Residue replacements in a nanobody against an OsmC family peroxiredoxin

The target was an OsmC family peroxiredoxin from Planococcaceae.

Target sequence: MKFTMKEEGYDVTTAFGTIPVNGNEETGFKPGELLVASIVVCSASVLRKVLEKMRMPADEVLVDVRSVERDEENGNRFSSIHFHLTIIGDAVKEERLEKAVEVATKNCAMIQTVKDVIDIQKTYEWQPSKKD

Starting nanobody, numbered sequentially along the chain: QVQLQESGGGLVQAGGSLRLSCAASGSTEIFFYSGWYRQAPGKQRELLASIFNDIVTEYADSVKDRFTISRDNAKNTVYLQINSLKPEDTAVYYCNSGPIDYSFREDDYWGQGTQVTVSS

This is the structural model for those sequences.
């Protein structure tokens, strides 16, 4: 990774591309939002893979971050993150979702990295395939 | 580099049993997901059983009462016990395994297969 100092924050260059990272949401991505995004995207993407391998592929997995809490007495670190997964598809067997989510959590590297510091609360619900 | 090696196939009489083994070399993390498949001549490859960590096992309806998937993490090996074998179970049996991550790459590894032949 390569970091270029800017007037505000840094440009971060990876193999894929360059993104601006700073505290000004008009000109860059906030570090805290990138952390939350990395956790949520990892968890949802692992769940999609688990569902596919369990032969109940979802049509769609929607994600909603319900709450983010901080610990002001420890440098405003994240203390808890609650996100909700809406799993859509007729191929999904609702009675198997608890196990699928358990497998996904166990195999999500981002959740496992932060679990001893941040309380990660996942909730989920199932919906049938959308009609056109 | 991960390599998968199946063993335990062979010729067996109808009603018999075999225990197929799939041993991995390299990283043990590739056993978060493991599956057993078979392919008979002129037919499509068929998923028979899957195992996810020690949490979930799943079976195709055609084999759920006769086949059992299991794993031994200490030996880095996945097993398929195949009981009450019928001539229609004759096929090449394959294992696959790979990490479960959010990557959309096809990172699953496949063995070379082991022949199971069931005589009447």
């Amino acid at each position: 990774m390569k970091f270029t100092m800017k007037e505000e924050g840094y440009d971060v260059t990876t193999a894929f591309g360059t993104i601006p990272v700073n505290g000004n949401e008009e000109t860059g991505f906030k570090p805290g939002e990138l952390l939350v995004a990395s956790i949520v995207v990892c968890s949802a993407s692992v769940l999609r893979k688990v569902l596919e391998k369990m032969r109940m592929p979802a049509d769609e997995v929607l994600v909603d971050v319900r709450s983010v809490e901080r610990d002001e007495e420890n440098g405003n670190r994240f203390s808890s993150i609650h996100f909700h997964l809406t799993i859509i598809g007729d191929a999904v067997k609702e009675e198997r979702l608890e196990k699928a989510v358990e497998v996904a959590t166990k195999n999500c590297a981002m959740i496992q990295t932060v679990k001893d510091v941040i309380d990660i609360q996942k909730t989920y619900e199932w919906q049938p395939s959308k009609k056109d | 580099q991960v390599q998968l090696q199946e063993s335990g196939g062979g010729l067996v009489q109808a009603g018999g049993s075999l225990r197929l083994s799939c041993a991995a070399s390299g990283s043990t993390e590739i056993f978060f997901y493991s599956g057993w498949y078979r392919q008979a001549p002129g037919k499509q490859r068929e998923l028979l059983a899957s195992i996810f960590n020690d949490i979930v096992t799943e079976y195709a309806d055609s084999v759920k009462d006769r086949f059992t998937i299991s794993r031994d993490n200490a030996k880095n090996t996945v097993y398929l016990q195949i009981n009450s074998l019928k001539p229609e179970d004759t096929a090449v049996y394959y294992c696959n395994s790979g990490p479960i991550d959010y990557s959309f790459r096809e990172d699953d590894y496949w063995g070379q297969g082991t022949q199971v032949t069931v005589s009447s």

All structures and effects on binding were predicted computationally, not measured.

The first round changed nanobody Pro99 to Leu and Glu106 to Val, at CDR3 positions without steady target contact. The pair was predicted to improve binding greatly, and this design became the incumbent. In a shifted pose, Val106 lay against target Lys49, binder Phe104 reached target Val41, Cys42 and Ser45, and Leu99 made no lasting contact. Valine may have suited the lysine's hydrocarbon stem, although neither replacement was tried alone.

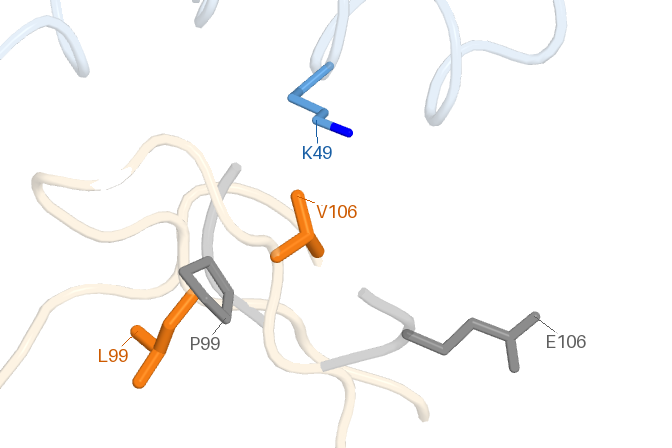
Glu106 to Val and Pro99 to Leu with target Lys49, the old binder superposed on the new pose (old side chains gray, new orange, target blue). Throughout, dashed lines are the polar contacts of just the one model drawn; the text goes by what most predictions agree on, which may be fewer bonds.

The second round changed Phe32 to Val and Tyr33 to Trp in CDR1, and Ile55 to Pro in CDR2. Both original rings had touched target Lys53, Phe32 also met Asn107, and Ile55 rested on the target helix at Glu102, Val103 and Lys106. A large predicted loss followed. The pose moved, Val32 kept only Asn107, Trp33 retained Lys53 and Pro55 lost contact, suggesting weakened hydrophobic packing.

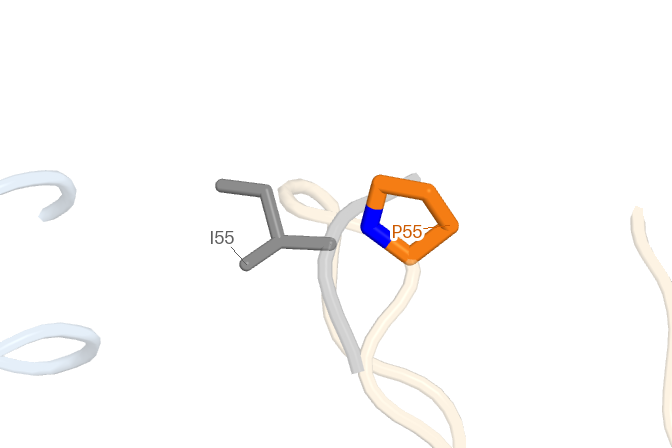
Ile55 to Pro, with the old binder superposed on the new pose.

Next came Ile55 to Glu, with Ile100 to Ser and Tyr102 to Phe in CDR3. Ile55 had held its helical patch, Ile100 touched target Val46, Lys49 and Asn107, and Tyr102 grazed target Ala109 and Met110. These replacements were predicted to impair binding severely. Phe102 met target Ser45, Val46 and Lys49 in an altered pose, but Glu55 and Ser100 disengaged, probably because they could not reproduce isoleucine's nonpolar packing.

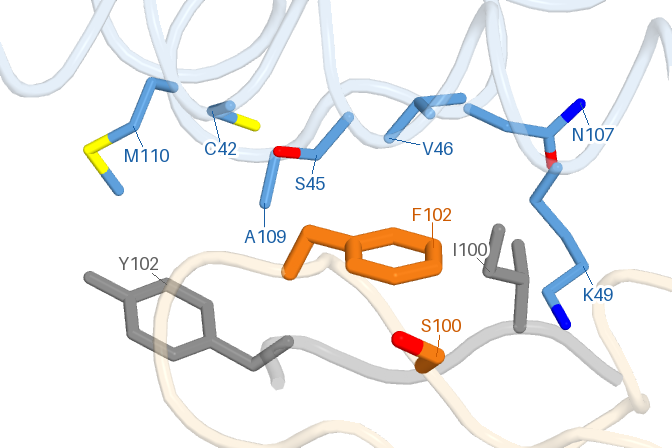
Tyr102 to Phe and Ile100 to Ser, with target residues including Ser45, Val46 and Lys49.

In the fourth round, Gly98 to Ala and Asp107 to Tyr altered CDR3 residues lacking steady target contact. A predicted gain made this design the incumbent. Ala98 only brushed target Lys53 and Tyr107 found no steady partner, so the contacts left the gain unexplained.

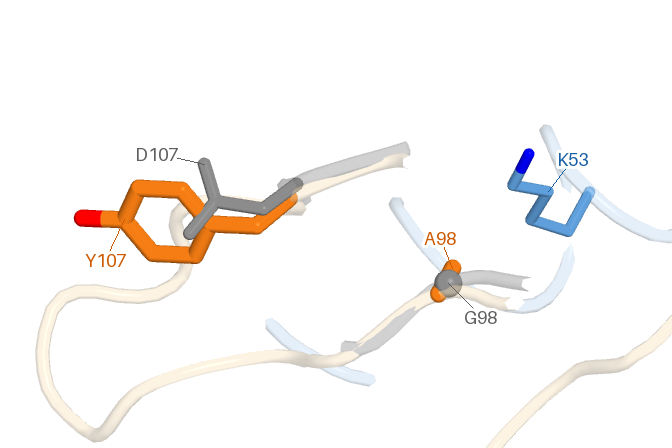
Gly98 to Ala and Asp107 to Tyr, with target Lys53.

The fifth round changed Ile55 to Asn and Ile100 to Asn. The former had touched target Lys99, Glu102, Val103 and Lys106, the latter target Val46 and Lys49. The predicted loss was large. As the pose shifted, Asn55 lost its contacts and Asn100 merely skimmed the target, again suggesting a need for hydrophobic side chains.

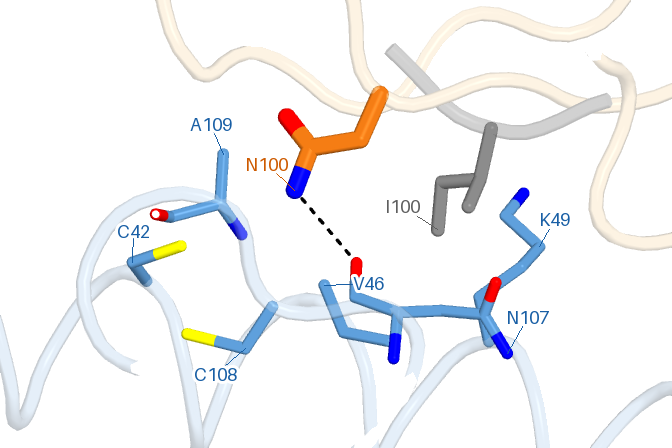
Ile100 to Asn, with target residues including Cys42, Val46, Lys49 and Asn107.

The sixth round combined Asn96 to Trp with Val106 to Trp in CDR3, where Asn96 had grazed target Lys53 and Val106 rested against Lys49. Predicted binding fell sharply. Trp106 touched both lysines and hydrogen-bonded to the Lys49 backbone, while Trp96 had no steady partner. The contacts offered no clear explanation, although the added bulk may have strained the loop.

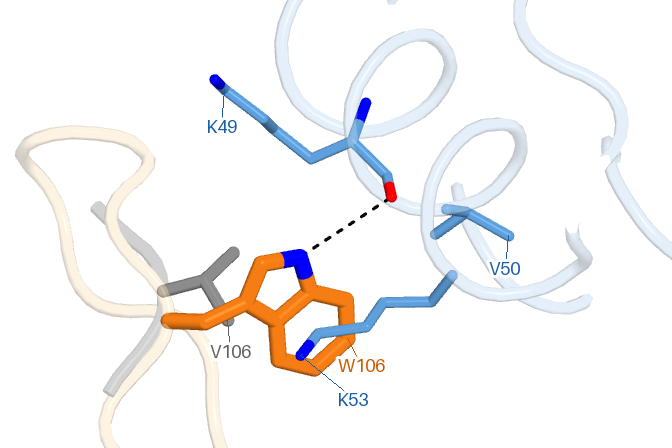
Val106 to Trp, with target Lys49, Val50 and Lys53.

Asn53 to Gly and Glu58 to Lys in CDR2 then accompanied Phe104 to Met in CDR3. Asn53 had hydrogen-bonded to target Asn107, Glu58 formed a salt bridge with target Arg96, and Phe104 covered target Val41, Cys42 and Ser45. The result was a large predicted loss. The nanobody could not be placed reliably, perhaps because separate anchors had been disturbed together.

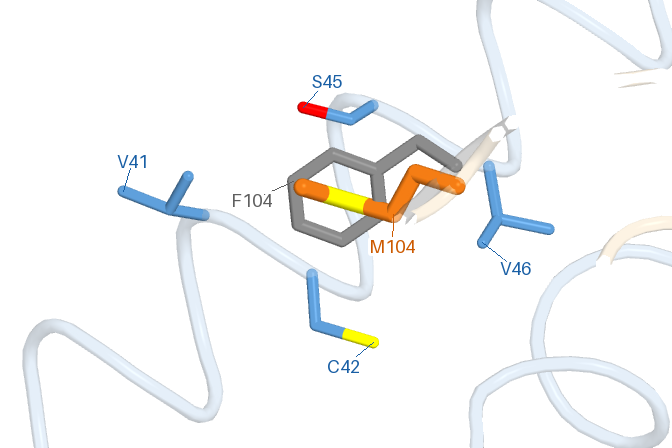
Phe104 to Met, with target Val41, Cys42, Ser45 and Val46.

The eighth round changed Phe32 to Ser and Asn96 to Asp. Phe32 had lain against target Lys53 and Asn107, and Asn96 lightly touched that lysine. The pair was predicted to impair binding greatly. Ser32 hydrogen-bonded to Asn107 and Asp96 formed a salt bridge with Lys53, but these polar interactions apparently could not substitute for the ring.

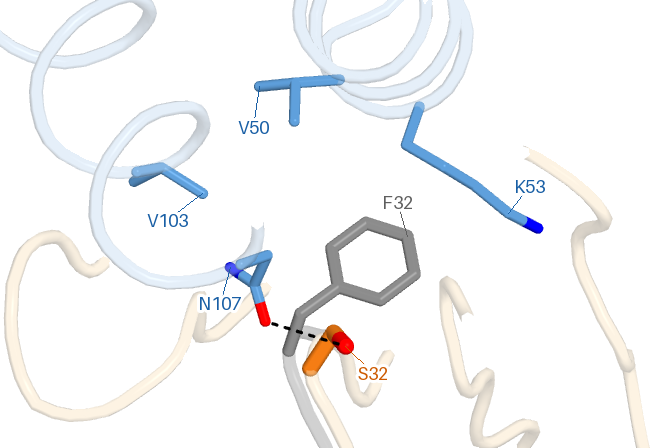
Phe32 to Ser, with target Val50, Lys53, Val103 and Asn107.

The ninth round brought Ile30 to Glu in CDR1, Thr57 to Ser in CDR2 and Tyr102 to Ala. Of these, only Tyr102 had touched the target, faintly, at Ala109. Binding was predicted to improve, and the design became the incumbent. Glu30 grazed target Lys106, Ala102 still brushed Ala109, and Ser57 had no steady contact. Attraction between glutamate and lysine may have helped, but its contribution was not isolated.

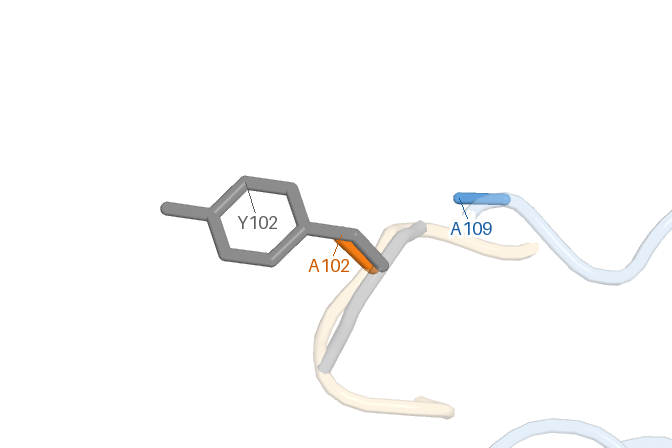
Tyr102 to Ala, with target Ala109.

Phe32 to Lys and Tyr33 to Leu followed. Both rings had contacted target Lys53, with Phe32 also reaching Val50 and Asn107. This round produced a large predicted loss. Lys32 kept only Asn107 and Leu33 met Val50, suggesting that aromatic packing around Lys53 mattered.

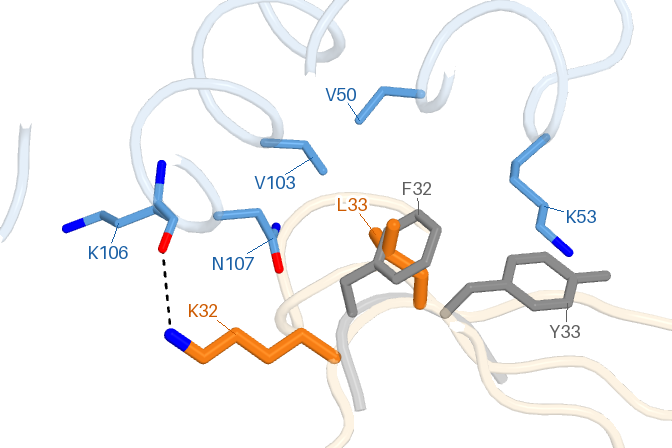
Phe32 to Lys and Tyr33 to Leu, with target residues including Val50, Lys53 and Asn107.

The eleventh round changed Tyr33 to Phe, beside target Lys53, and Arg105 to Asn, at a CDR3 position without steady contact. Predicted binding was essentially unchanged, and the incumbent stayed. Phe33 still lay against Lys53, so the tyrosine hydroxyl appeared dispensable.

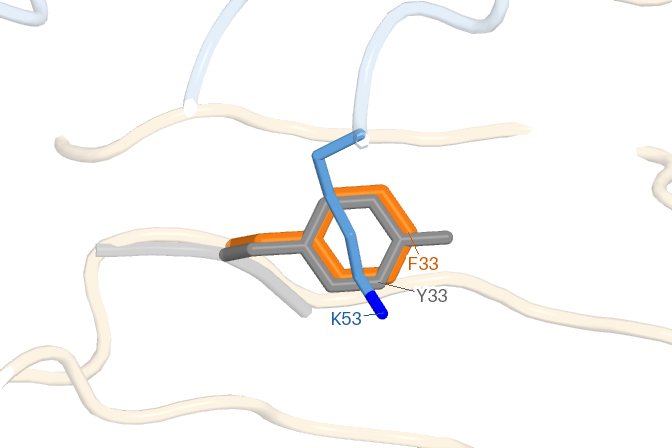
Tyr33 to Phe, with target Lys53.

Val56 to Leu and Glu58 to Leu then altered CDR2, where Val56 had touched target Lys99 and Glu58 paired with target Arg96. The predicted effect was about neutral, leaving the incumbent in place. Each leucine kept its predecessor's partner and also reached target Met54, so nonpolar packing may have offset the lost salt bridge.

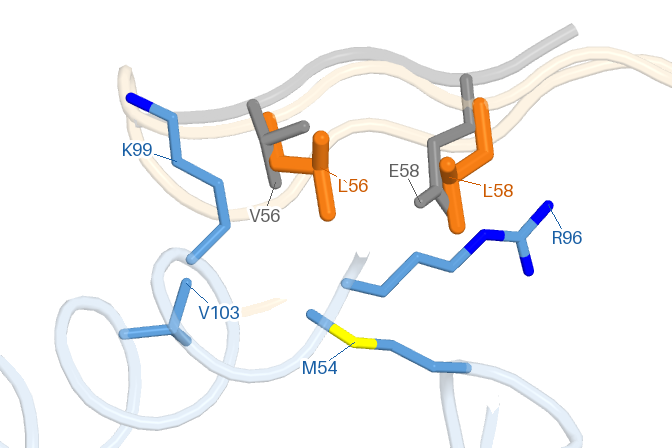
Val56 to Leu and Glu58 to Leu, with target Met54, Arg96, Lys99 and Val103.

The thirteenth round paired Asn53 to Val with Phe104 to Lys. Asn53 had touched target Lys106 and hydrogen-bonded to Asn107, while Phe104 covered target Val41, Cys42 and Ser45. Predicted binding was much impaired. Val53 lacked the hydrogen bond, Lys104 exchanged target Val41 for Val46, and binder Phe32 lost Asn107. Either the missing bond or a charge on a largely nonpolar patch could have been responsible.

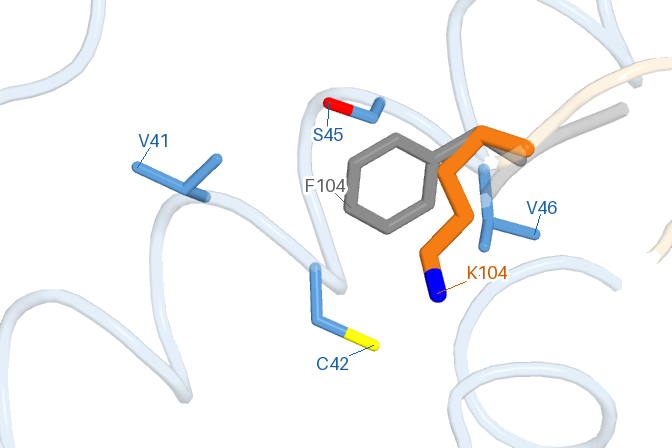
Phe104 to Lys, with target Val41, Cys42, Ser45 and Val46.

Phe104 to Lys was next combined with Phe32 to Leu. Phe104 had occupied the same patch, and Phe32 spanned target Val50, Lys53 and Asn107. Another large predicted loss resulted. Leu32 retained only Asn107 and Lys104 missed target Val41, suggesting that neither matched the broad face of a ring.

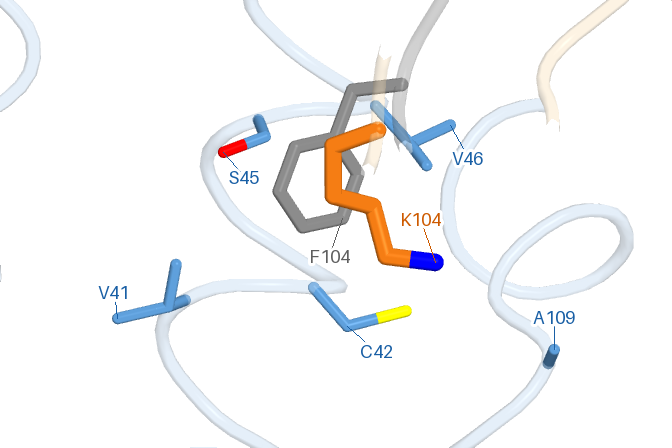
Phe104 to Lys, with target Val41, Cys42, Ser45, Val46 and Ala109.

The fifteenth round changed Ile55 to Arg and Val106 to Trp. Ile55 had rested on target Glu102, Val103 and Lys106, and Val106 on target Lys49. Together they were predicted to impair binding severely. Arg55 formed a salt bridge with Glu102 but approached the like-charged target Lys99, while Trp106 spread over target Ser45, Val46 and Lys49. Binder Ile100 lost Lys49 and binder Phe104 lost target Val41, so repulsion and crowding were both plausible causes.

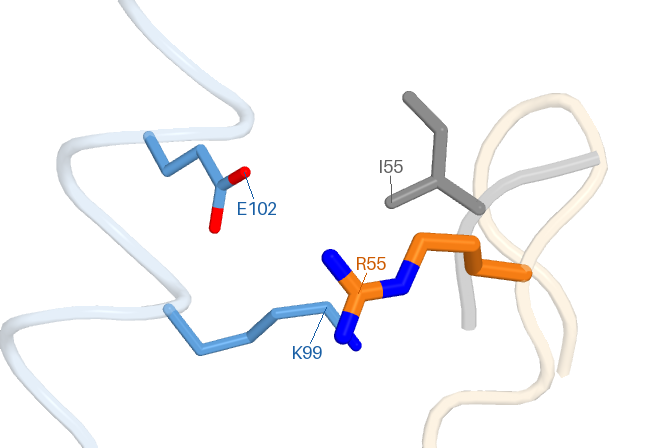
Ile55 to Arg with target Lys99 and Glu102, the old binder superposed on the new pose.

The best design was the ninth-round incumbent, carrying Ile30 to Glu, Thr57 to Ser, Gly98 to Ala, Pro99 to Leu, Tyr102 to Ala, Glu106 to Val and Asp107 to Tyr. It showed a large predicted gain over the start and a confidently modelled interface.

Final sequence: QVQLQESGGGLVQAGGSLRLSCAASGSTEEFFYSGWYRQAPGKQRELLASIFNDIVSEYADSVKDRFTISRDNAKNTVYLQINSLKPEDTAVYYCNSALIDASFRVYDYWGQGTQVTVSS

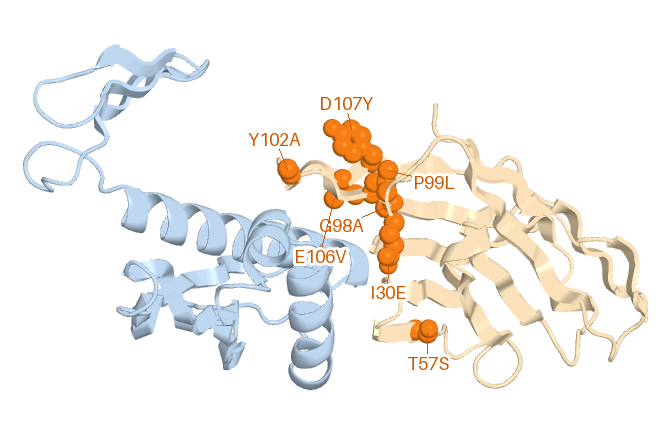
The final complex, with the target pale blue, the binder pale orange and side chains differing from the start as orange spheres.

Overall, the predictions favored nonpolar packing against the target's helices, although grouped replacements left individual contributions uncertain. They favored aromatic rings at binder positions 32 and 33 around target Lys53, with Tyr or Phe serving at 33, and at binder position 104 over target Val41, Cys42 and Ser45. Branched hydrophobic residues suited binder position 55, against target Val103 and its neighbors, and positions 100 and 106, around target Lys49. Binder Asn53 supplied a hydrogen bond to target Asn107, whereas the Glu58 salt bridge appeared exchangeable for packing. Binder Leu47, Phe52 and Asp108 also made contacts but were never varied. The predictions disfavored combinations that removed the rings at 32, 33 or 104, put polar residues at 55 or 100 or proline at 55, or introduced tryptophan at 106, even when new hydrogen bonds or salt bridges formed.